# Editing an antibody Fv against an archaeal HTH arsR-type domain-containing protein

Target, an HTH arsR-type domain-containing protein from Archaea: MLVDVLGKNPEVRILDHFLLHEDFEYTKSEIAKYAGISRATVYEKLPAILSNGLLVESKKIGKIVLYRLNLENPVVKELRALNFQIARNMAEVATGHIEPTIKKVSASSGVGVPA

Starting Fv, with VH and VL each numbered sequentially: VH: QVQLVQSGAEVKKPGSSVKVSCKASGGSFSRSNIGWVRQAPGQGLEWVGSVKPLDDFTNYARKFQGRVTITADKSSNIAYMELTSLRFEDTAVYYCARKRYVRRRDSDPLHSYVIDVWGQGTTVTVSS VL: QSALTQPPSASGSPGQSVTISCTGTYNDFLKYNPVSWYQQHAGKVPKLMIFEANKRPSGVPDRFSGSKSGNTASLTVSGLQAEDEADYYCSSSFGGFLLVVFGGGTKLTVL

A model of the two together, with the target as the first chain:
């Protein structure tokens, strides 16, 4: 998933949760619980994700706001496609269907880029 | 009540193509996830791929990648599966099915899939 | 090769309990991914019997139960009846996503 490639920082944890549950909507408290981060971290990070249009407010029940993945956003569409390819690559490496074609490289910061 | 009705049986020659239709009624078609599962005679269930009609997001099983195209027409509520370069081993019943996530309010939301509605199946026979 | 392994057959006498296993071919696959079970009578479409490893849809008898421990899921049919004779498939997905997989199926025979 995204966290397996991009790291486990709070923003990636939130996005990864929504990409895995694209038909669902969640409160801030649920986002904290399911992304494995504090409520304070959700309050800190969520505004930027919303302002970039990656999540949207889907509805309001009393004072509680529910959030959902913005499937209409082109960036989200690319993230969905990437997440599927990560899952497929993990399955194919685990099954032995993909042999590494990348020769051993010197230390490098590139992810999934051949040396 | 969601219902999935598929096109009729087809007999095809090797090397040709088949296009199976799946009409959905009841419930929201555009937000559904329409999957395709096949079953060769005497064999198990095999995932082919799926489409989400809302945005045409598709996925295909590795075995069918390059030979299958799955599409959806939101205006008619019909999903299609086209399989090309047919071989004798493609002889099977092809099912369309609705795949959806299941949420639980009192537990961690695991990636639960259910295939909760199945079409009646379309028999495709590949023979010379 | 399938990511899920089931025994090809299982059998029991009426009134007995039978357990069908489903094991991930790769470590931790079922530990992190949900499991569903489908029943298919000969010539019929599959029917969902268990989802989320241990949940029954409305209309499925409570003698059908499911469990999961680590990388192995189990379907248990207690109080075995003649109409339970069918093929049973476990199913899961990679990445919690649309890459669905099925086990090879288990033919349950009622003796």
């Amino acid at each position: 998933m995204l966290v397996d490639v991009l790291g486990k920082n709070p923003e990636v944890r939130i996005l990864d949760h929504f990409l895995l549950h694209e038909d669902f909507e969640y409160t801030k408290s649920e986002i904290a619980k399911y992304a494995g981060i504090s409520r304070a971290t959700v309050y800190e990070k969520l505004p930027a994700i919303l302002s970039n249009g990656l999540l949207v407010e889907s509805k309001k029940i009393g004072k509680i706001v529910l959030y959902r993945l913005n499937l209409e956003n082109p960036v989200v569409k690319e993230l969905r496609a990437l997440n599927f390819q990560i899952a497929r690559n993990m399955a194919e490496v685990a099954t032995g269907h993909i042999e590494p074609t990348i020769k051993k490289v010197s230390a490098s910061s590139g992810v999934g880029v051949p040396a | 009540q969601v219902q999935l009705v598929q096109s009729g049986a087809e007999v095809k020659k090797p090397g040709s193509s088949v296009k199976v239709s799946c009409k959905a009624s009841g419930g929201s078609f555009s937000r559904s996830n329409i999957g395709w599962v096949r079953q060769a005679p005497g064999q198990g269930l095999e995932w082919v791929g799926s489409v989400k009609p809302l945005d045409d997001f598709t996925n295909y099983a590795r075995k069918f990648q390059g030979r299958v195209t799955i599409t959806a027409d939101k205006s008619s509520n019909i999903a299609y599966m086209e399989l090309t370069s047919l071989r004798f081993e493609d002889t099977a019943v092809y099912y369309c099915a609705r795949k959806r996530y299941v949420r639980r309010r009192d537990s961690d939301p695991l990636h639960s899939y259910v295939i909760d509605v199945w079409g009646q199946g379309t028999t495709v026979t590949v023979s010379s | 090769q399938s990511a899920l392994t089931q025994p090809p057959s299982a059998s029991g006498s009426p009134g007995q309990s039978v357990t069908i296993s489903c094991t991930g071919t790769y470590n931790d696959f079922l530990k992190y991914n949900p499991v569903s079970w489908y029943q298919q009578h000969a010539g019929k479409v599959p029917k969902l019997m268990i989802f989320e490893a241990n949940k029954r849809p409305s209309g499925v008898p409570d003698r059908f139960s499911g469990s999961k421990s680590g990388n192995t899921a189990s379907l248990t049919v207690s109080g075995l009846q003649a109409e339970d004779e069918a093929d049973y498939y476990c199913s899961s997905s990679f990445g919690g996503f649309l890459l669905v997989v099925f086990g090879g199926g288990t033919k349950l025979t009622v003796l």

All structures here are predictions, and every outcome comes from scoring their interfaces rather than from measurement.

## Step 1: VH K52Q

VH K52Q, in CDR-H2, lowers predicted affinity. In the starting design, the lysine forms salt bridges with target loop residues E22 and D23, despite lying near the positive target R80. Glutamine has no confidently modelled pose, so its contacts cannot be read, but the lost charge is a plausible cause. The starting design remains the incumbent.

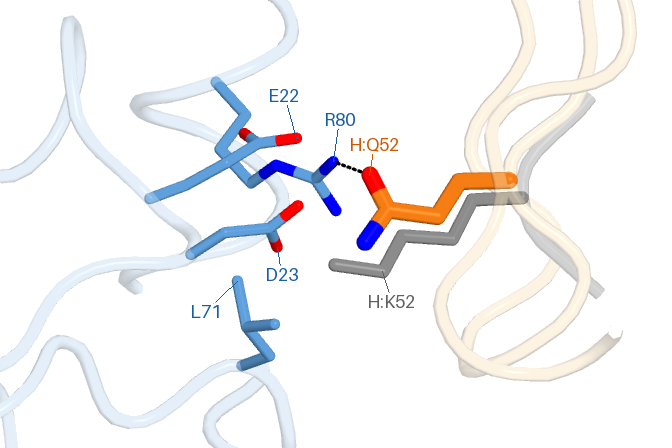
VH K52Q beside target E22, D23 and R80, with the old side chain gray, the new one orange and target residues blue. Throughout, dashed lines are the polar contacts of just the one model drawn; a bond that most other predictions lack is treated as absent in the text.

## Step 2: VH F57Y/N59Y

The CDR-H2 pair VH F57Y/N59Y ranks about level with the incumbent. VH Y57 lies against target R80 and A81 as the phenylalanine did, and VH Y59 takes over the asparagine's contact with target F84. The pose shifts, bringing VH W47 against target F84 and letting VH D108 hydrogen-bond to target Y34. This helix seems to have room for tyrosines without rewarding them. Neither edit is kept.

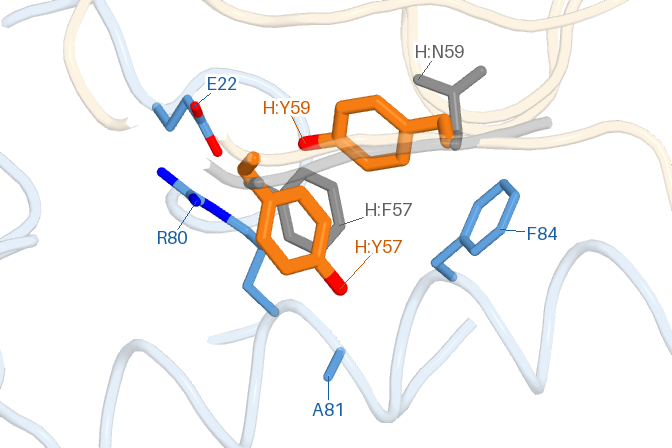
VH F57Y/N59Y with target E22, R80, A81 and F84.

## Step 3: VH K52N

With VH K52N, the design is less likely to bind, by the model. Asparagine hydrogen-bonds to target E22, but the salt bridges to target E22 and D23 are gone. New contacts from VH H111 to target H21 and from VL F94 to target M90 do not make up the difference. Both neutral amides have now fallen short, suggesting that the acidic pair wants a positive partner. VH K52 stays.

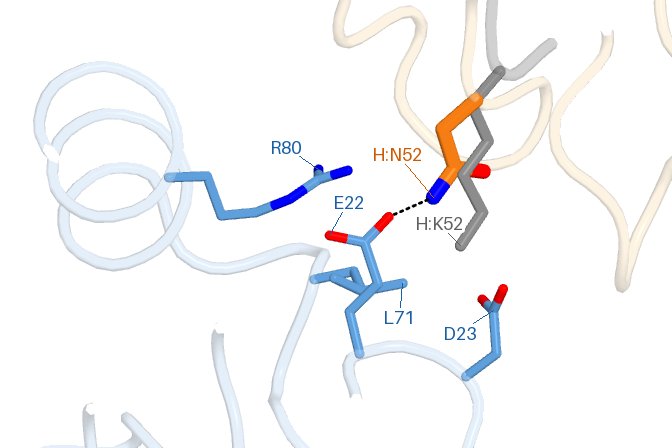
VH K52N with target E22, D23, L71 and R80.

## Step 4: VH R31D/K99R and VL N33F

Predicted affinity rises with VH R31D/K99R and VL N33F. In CDR-H1, VH R31 sat near target R68, a like charge, and the aspartate removes that pairing without making a steady contact of its own. VH position 99, in CDR-H3, has no consistent partner before or after. In CDR-L1, the phenylalanine reaches target M1, which the asparagine did not engage.

Reduced repulsion and added hydrophobic packing could both help, but the edits arrive together and the pose moves, so the credit cannot be assigned. This design becomes the incumbent.

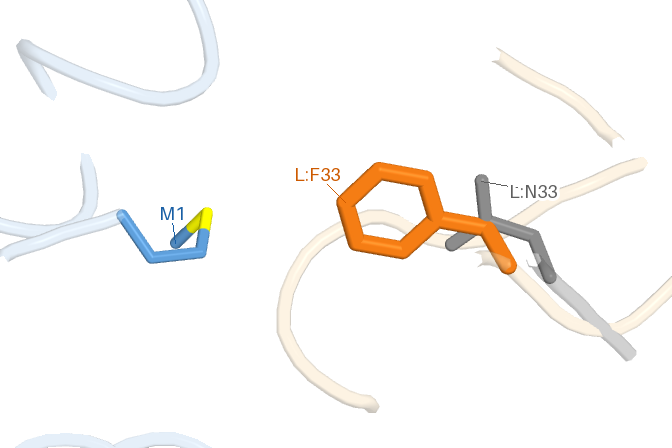
VL N33F next to target M1.

## Step 5: VH N33R

VH N33R, in CDR-H1, is predicted to be helpful. The asparagine had no steady contact, and the arginine's only notable neighbor is the like-charged target R80, which does not explain a gain. The pose shifts, however: VH R99 now forms a salt bridge with target D23, the VH L110 backbone hydrogen-bonds to target Y34, and VL F94 meets target N83. The benefit may therefore be indirect. The edit joins the incumbent.

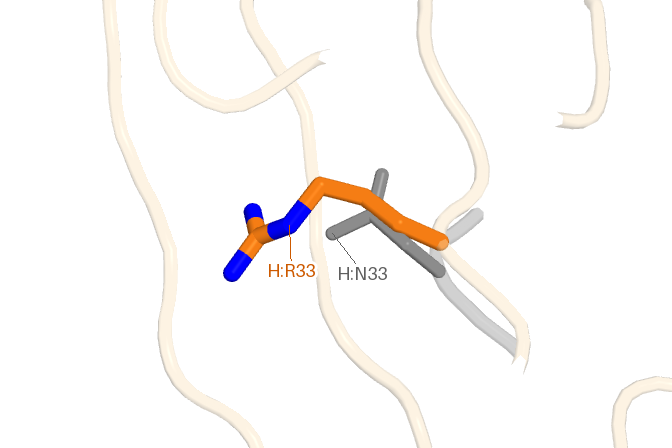
VH N33R, with no target residue near enough to be drawn.

## Step 6: VL Y26L/L98F

VL Y26L/L98F leaves predicted affinity essentially unchanged. In CDR-L1, leucine keeps the tyrosine's contact with target A94 and adds target V93. In CDR-L3, the phenylalanine only grazes target E22, R80 and F84, much as the leucine grazed F84. VH R33 gains salt bridges to target E22 and D23, while packing is lost at target Y34, N83 and A91. These changes may cancel, and the incumbent stands.

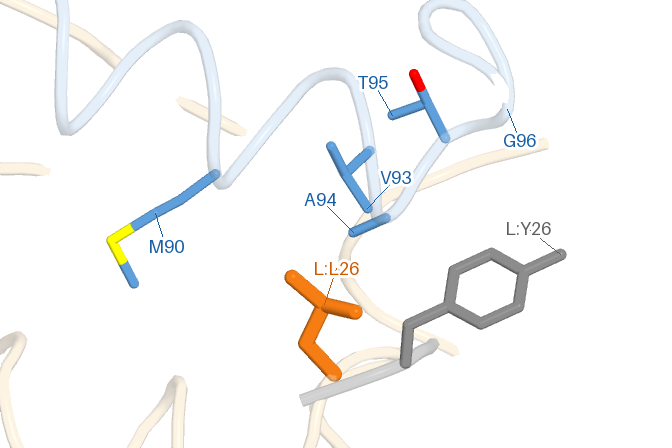
VL Y26L among target M90, V93, A94 and T95.

## Step 7: VH F57S and VL F33V/F94R

Combining VH F57S with VL F33V/F94R makes predicted affinity fall sharply. In the incumbent, VH F57 covers target R80 and A81, VL F33 touches target M1, and VL F94, in CDR-L3, nestles among target M1, L20, N83 and A87. None of the replacements can be placed with confidence. Stripping these aromatic rings and offering a charge to a largely nonpolar patch could each be costly, but this step cannot separate them. All are discarded.

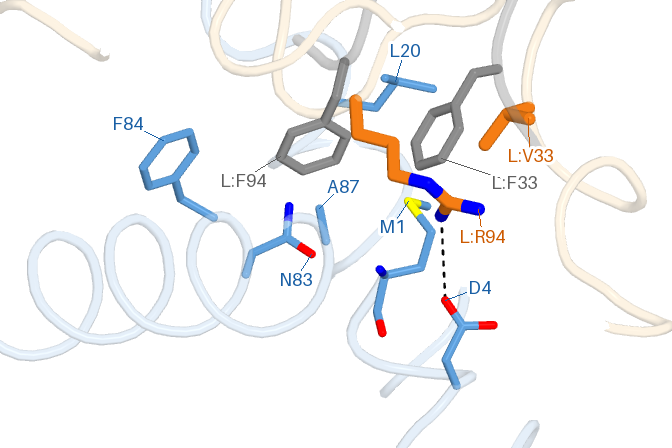
VL F33V/F94R with target M1, D4, L20, N83, F84 and A87.

## Step 8: VL F94I

On its own, VL F94I is predicted to be harmless. Isoleucine holds on to target M1 but gives up L20, N83 and A87. Nearby, VL F29 gains target M90 and VL L98 settles against target F84, while VH D108 loses its packing with target Y34. The ring is thus dispensable here, perhaps because neighboring hydrophobic residues compensate. With no gain, the incumbent keeps VL F94.

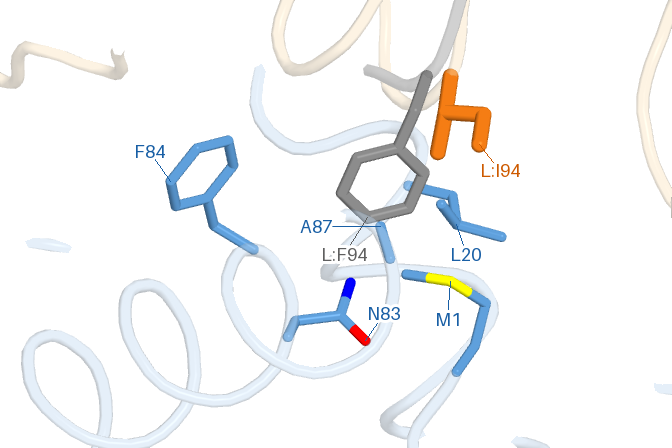
VL F94I with target M1, L20, N83, F84 and A87.

## Step 9: VL F94Y

The score barely distinguishes VL F94Y from the incumbent. Tyrosine preserves the packing with target M1, L20, N83 and A87 and adds a hydrogen bond to N83, while VL F33 picks up target M90. A new hydrogen bond may do little more than repay the cost of taking its polar groups out of water. The edit is not carried forward.

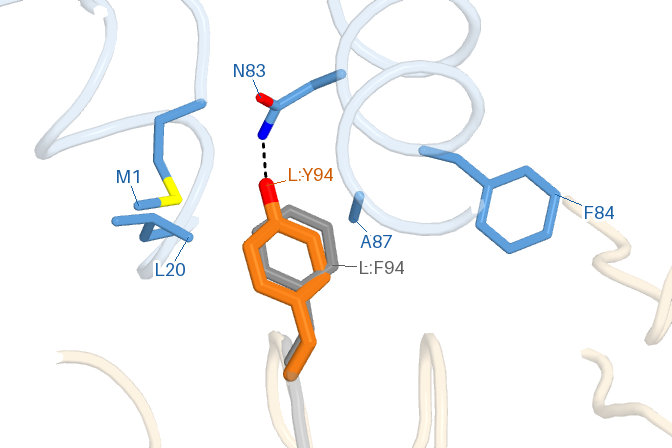
VL F94Y with target M1, L20, N83, F84 and A87.

## Step 10: VH D55E/N59M/D108L

VH D55E/N59M/D108L is inferior by the score. In CDR-H2, the longer VH E55 keeps the salt bridge to target R80 and reaches target L71, but also approaches the like-charged target E22. VH M59 touches target R88 as well as F84. In CDR-H3, VH D108 had a salt bridge to target K33 and both hydrogen-bonded to and packed against target Y34, whereas leucine merely brushes Y34.

The pose shifts, and VH R33 replaces VH R99 as a partner for target D23. Poorer charge matching is a reasonable reading, though no edit is isolated. The incumbent is unchanged.

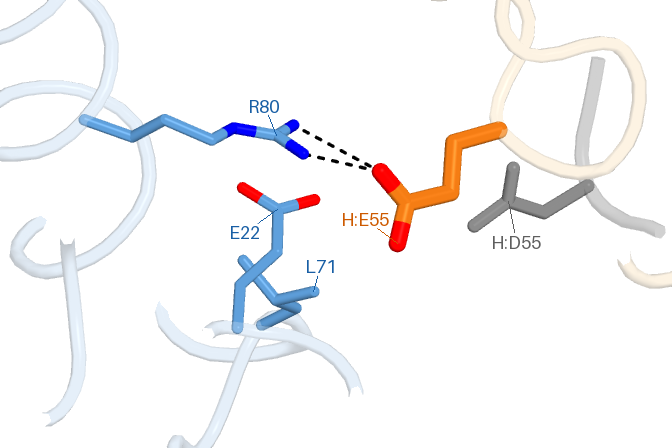
VH D55E with target E22, L71 and R80.

## Step 11: VH K52Q/D55T

VH K52Q/D55T ranks far lower than the incumbent. VH Q52 hydrogen-bonds to target E22 and R80, and VH T55 to R80, but the original salt bridges to target E22, D23 and R80 disappear. VH R33 picks up target E22 without rescuing the design, and VL F94 loses target L20 and N83. Together with steps 1 and 3, this suggests that neutral hydrogen bonds are poor substitutes for charge pairs here. Both edits are dropped.

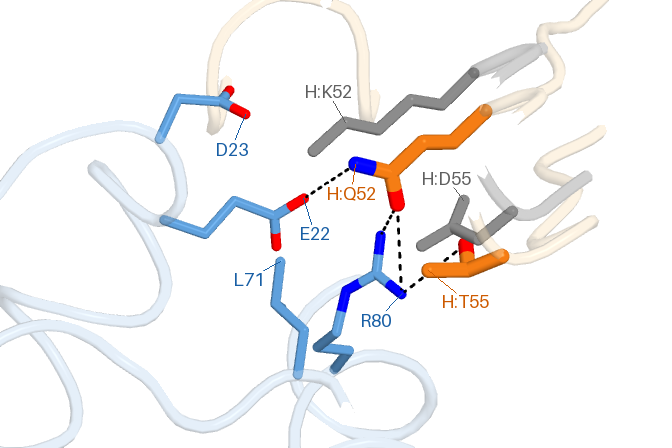
VH K52Q/D55T with target E22, D23, L71 and R80.

## Step 12: VL Y26W

Predicted affinity holds steady with VL Y26W. The larger ring keeps target A94 and extends to target M90. As with leucine in step 6, extra contact near the end of this helix brings no clear return, so the position appears permissive. The incumbent retains tyrosine.

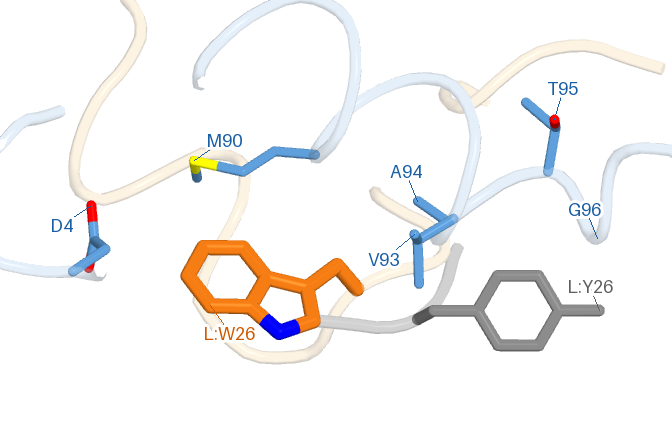
VL Y26W with target D4, M90, V93, A94 and T95.

## Step 13: VH P109I and VL F33N/F94V

The model predicts VH P109I with VL F33N/F94V to be harmful. The CDR-H3 proline rested on target E30 and Y34, while isoleucine hardly reaches Y34. VL N33, a return to the starting residue, lets go of target M1, and VL V94 retains only M1. The pose shifts, with VH R33 gaining target E22 and D23 as VH R99 loses D23.

Since step 8 tolerates a similar loss of contacts at VL position 94, shrinking both VL rings together may be the problem, though the proline edit could contribute. The incumbent stays.

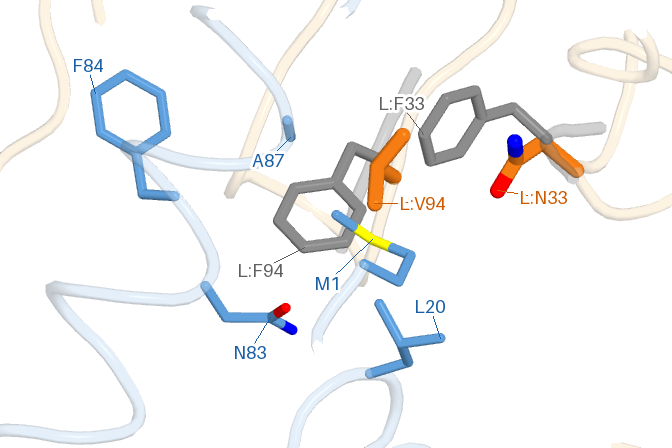
VL F33N/F94V with target M1, L20, N83, F84 and A87.

## Step 14: VL Y26H/L98F

VL Y26H/L98F is neither superior nor inferior by the score. Histidine touches target A94 as tyrosine did, and VL F98 again only skims target F84. The pose shifts and VH D108 and P109 lose hold of target Y34 with no evident penalty, hinting that Y34 contributes little. Neither edit is adopted.

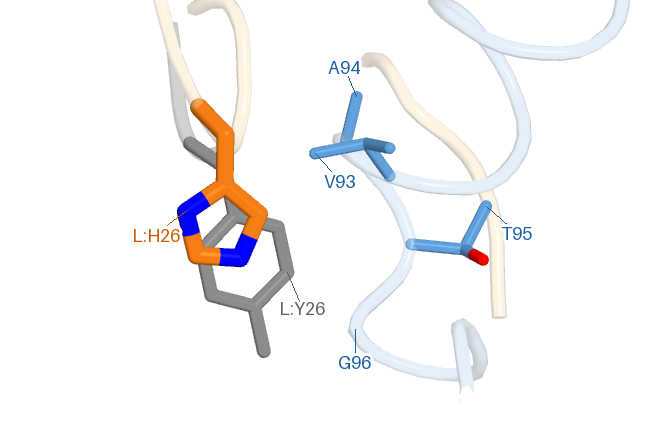
VL Y26H with target V93, A94, T95 and G96.

## Step 15: VH P109V/H111N

With VH P109V/H111N, both in CDR-H3, the design is about as likely to bind as before, by the model. Valine gives up the proline's contact with target E30 and keeps only a glancing one with Y34. Asparagine lies against target F24, as histidine did. VH D108 and L110 also release target Y34, which again looks expendable. The incumbent is retained.

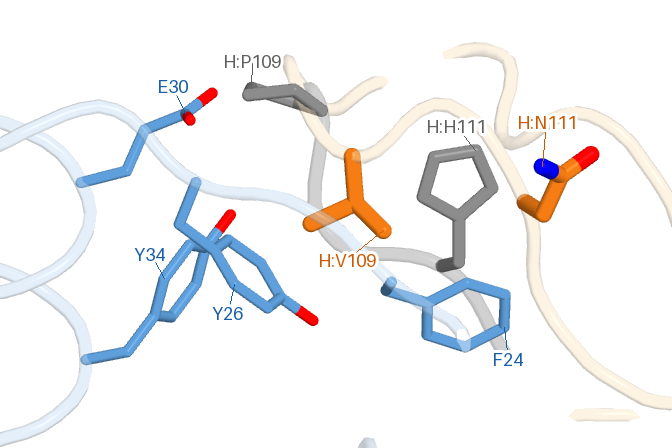
VH P109V/H111N with target F24, Y26, E30 and Y34.

## Step 16: VH F57L and VL Y32W/F94L

A large fall in predicted affinity follows VH F57L and VL Y32W/F94L. VH L57 loses target A81 and scarcely meets R80. In CDR-L1, VL Y32 hydrogen-bonded to target D4 and packed against M90, but tryptophan, lacking the hydroxyl, finds no steady partner. VL L94 keeps only target A87.

The framework also loosens, as VH W47 leaves target F84 and the VH Y60 backbone loses its hydrogen bond to target R88. As in step 7, a steep drop accompanies removal of the VH F57 ring, but other edits cloud the cause. None is kept.

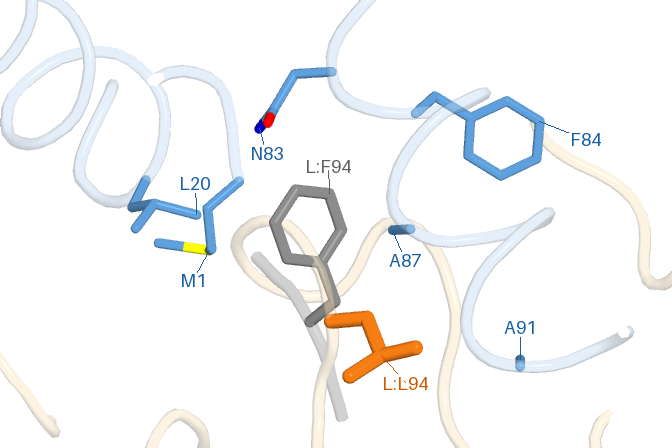
VL F94L with target M1, L20, N83, F84, A87 and A91.

## Step 17: VH H111Q and VL L98V

VH H111Q with VL L98V ranks higher than the incumbent. Glutamine keeps the histidine's contact with target F24, and also packs against target E25 and hydrogen-bonds to its backbone. Valine sits against target F84, which leucine only grazed.

CDR-H3 lets go of target Y34 at VH D108 and P109. In exchange, VH Y101 hydrogen-bonds to the target D23 backbone, and VH R104 bonds to the target E25 backbone and forms a salt bridge with target E30. Glutamine's reach, greater than that of the asparagine in step 15, may favor this arrangement, but valine's share is unknown. Both edits enter the incumbent.

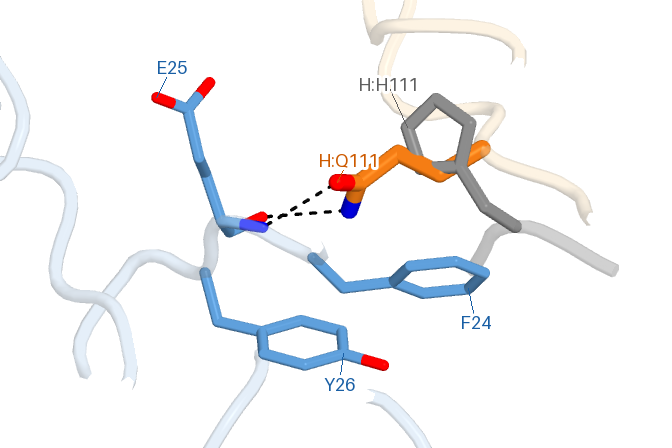
VH H111Q with target F24, E25 and Y26.

## The final design

The best design is that of step 17, carrying VH R31D/N33R/K99R/H111Q and VL N33F/L98V. It ranks far higher than the start, and its interface is predicted with confidence.

Final Fv: VH: QVQLVQSGAEVKKPGSSVKVSCKASGGSFSDSRIGWVRQAPGQGLEWVGSVKPLDDFTNYARKFQGRVTITADKSSNIAYMELTSLRFEDTAVYYCARRRYVRRRDSDPLQSYVIDVWGQGTTVTVSS VL: QSALTQPPSASGSPGQSVTISCTGTYNDFLKYFPVSWYQQHAGKVPKLMIFEANKRPSGVPDRFSGSKSGNTASLTVSGLQAEDEADYYCSSSFGGFVLVVFGGGTKLTVL

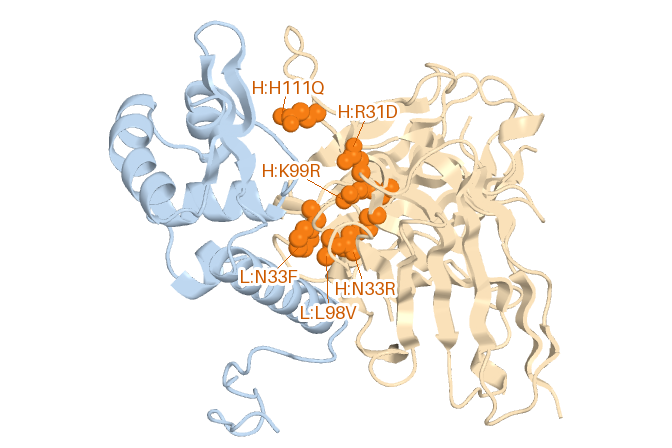
The whole final complex, with the target pale blue, the binder pale orange and side chains that differ from the start as orange spheres.

## What this target wants from a binder

The predictions favor matched charges around target E22, D23 and R80. The clearest case is a positive side chain at VH 52, where neutral amides rank lower even as single edits. VH D55 answers target R80, and VH R99 reinforces the pairing with D23. Arginine at VH 33 is also favored, apparently indirectly. Along target D23 to E25, the best design offers side chains that both pack and hydrogen-bond to the backbone: VH Y101, R104, Q111 and Y113.

The target helix bearing F84 appears to want hydrophobic cover. VH W47 and VL F94, V98 and L99 surround F84, the VH F57 ring lies over target R80 and A81, and VL Y32 and F33 cover nearby target M1. Framework residues VH Y60, R62 and Q65 supply polar contacts to target R88 and E92. VL 94 accepts phenylalanine, tyrosine or isoleucine, VL 26 takes varied side chains, and contact with target Y34 seems optional.

The predictions argue against neutralizing VH 52 and, on evidence from combined edits only, against changing VH D55, losing the ring at VH 57 or shrinking VL 33 and 94 together. They give no clear reward for simply adding bulk where packing already exists.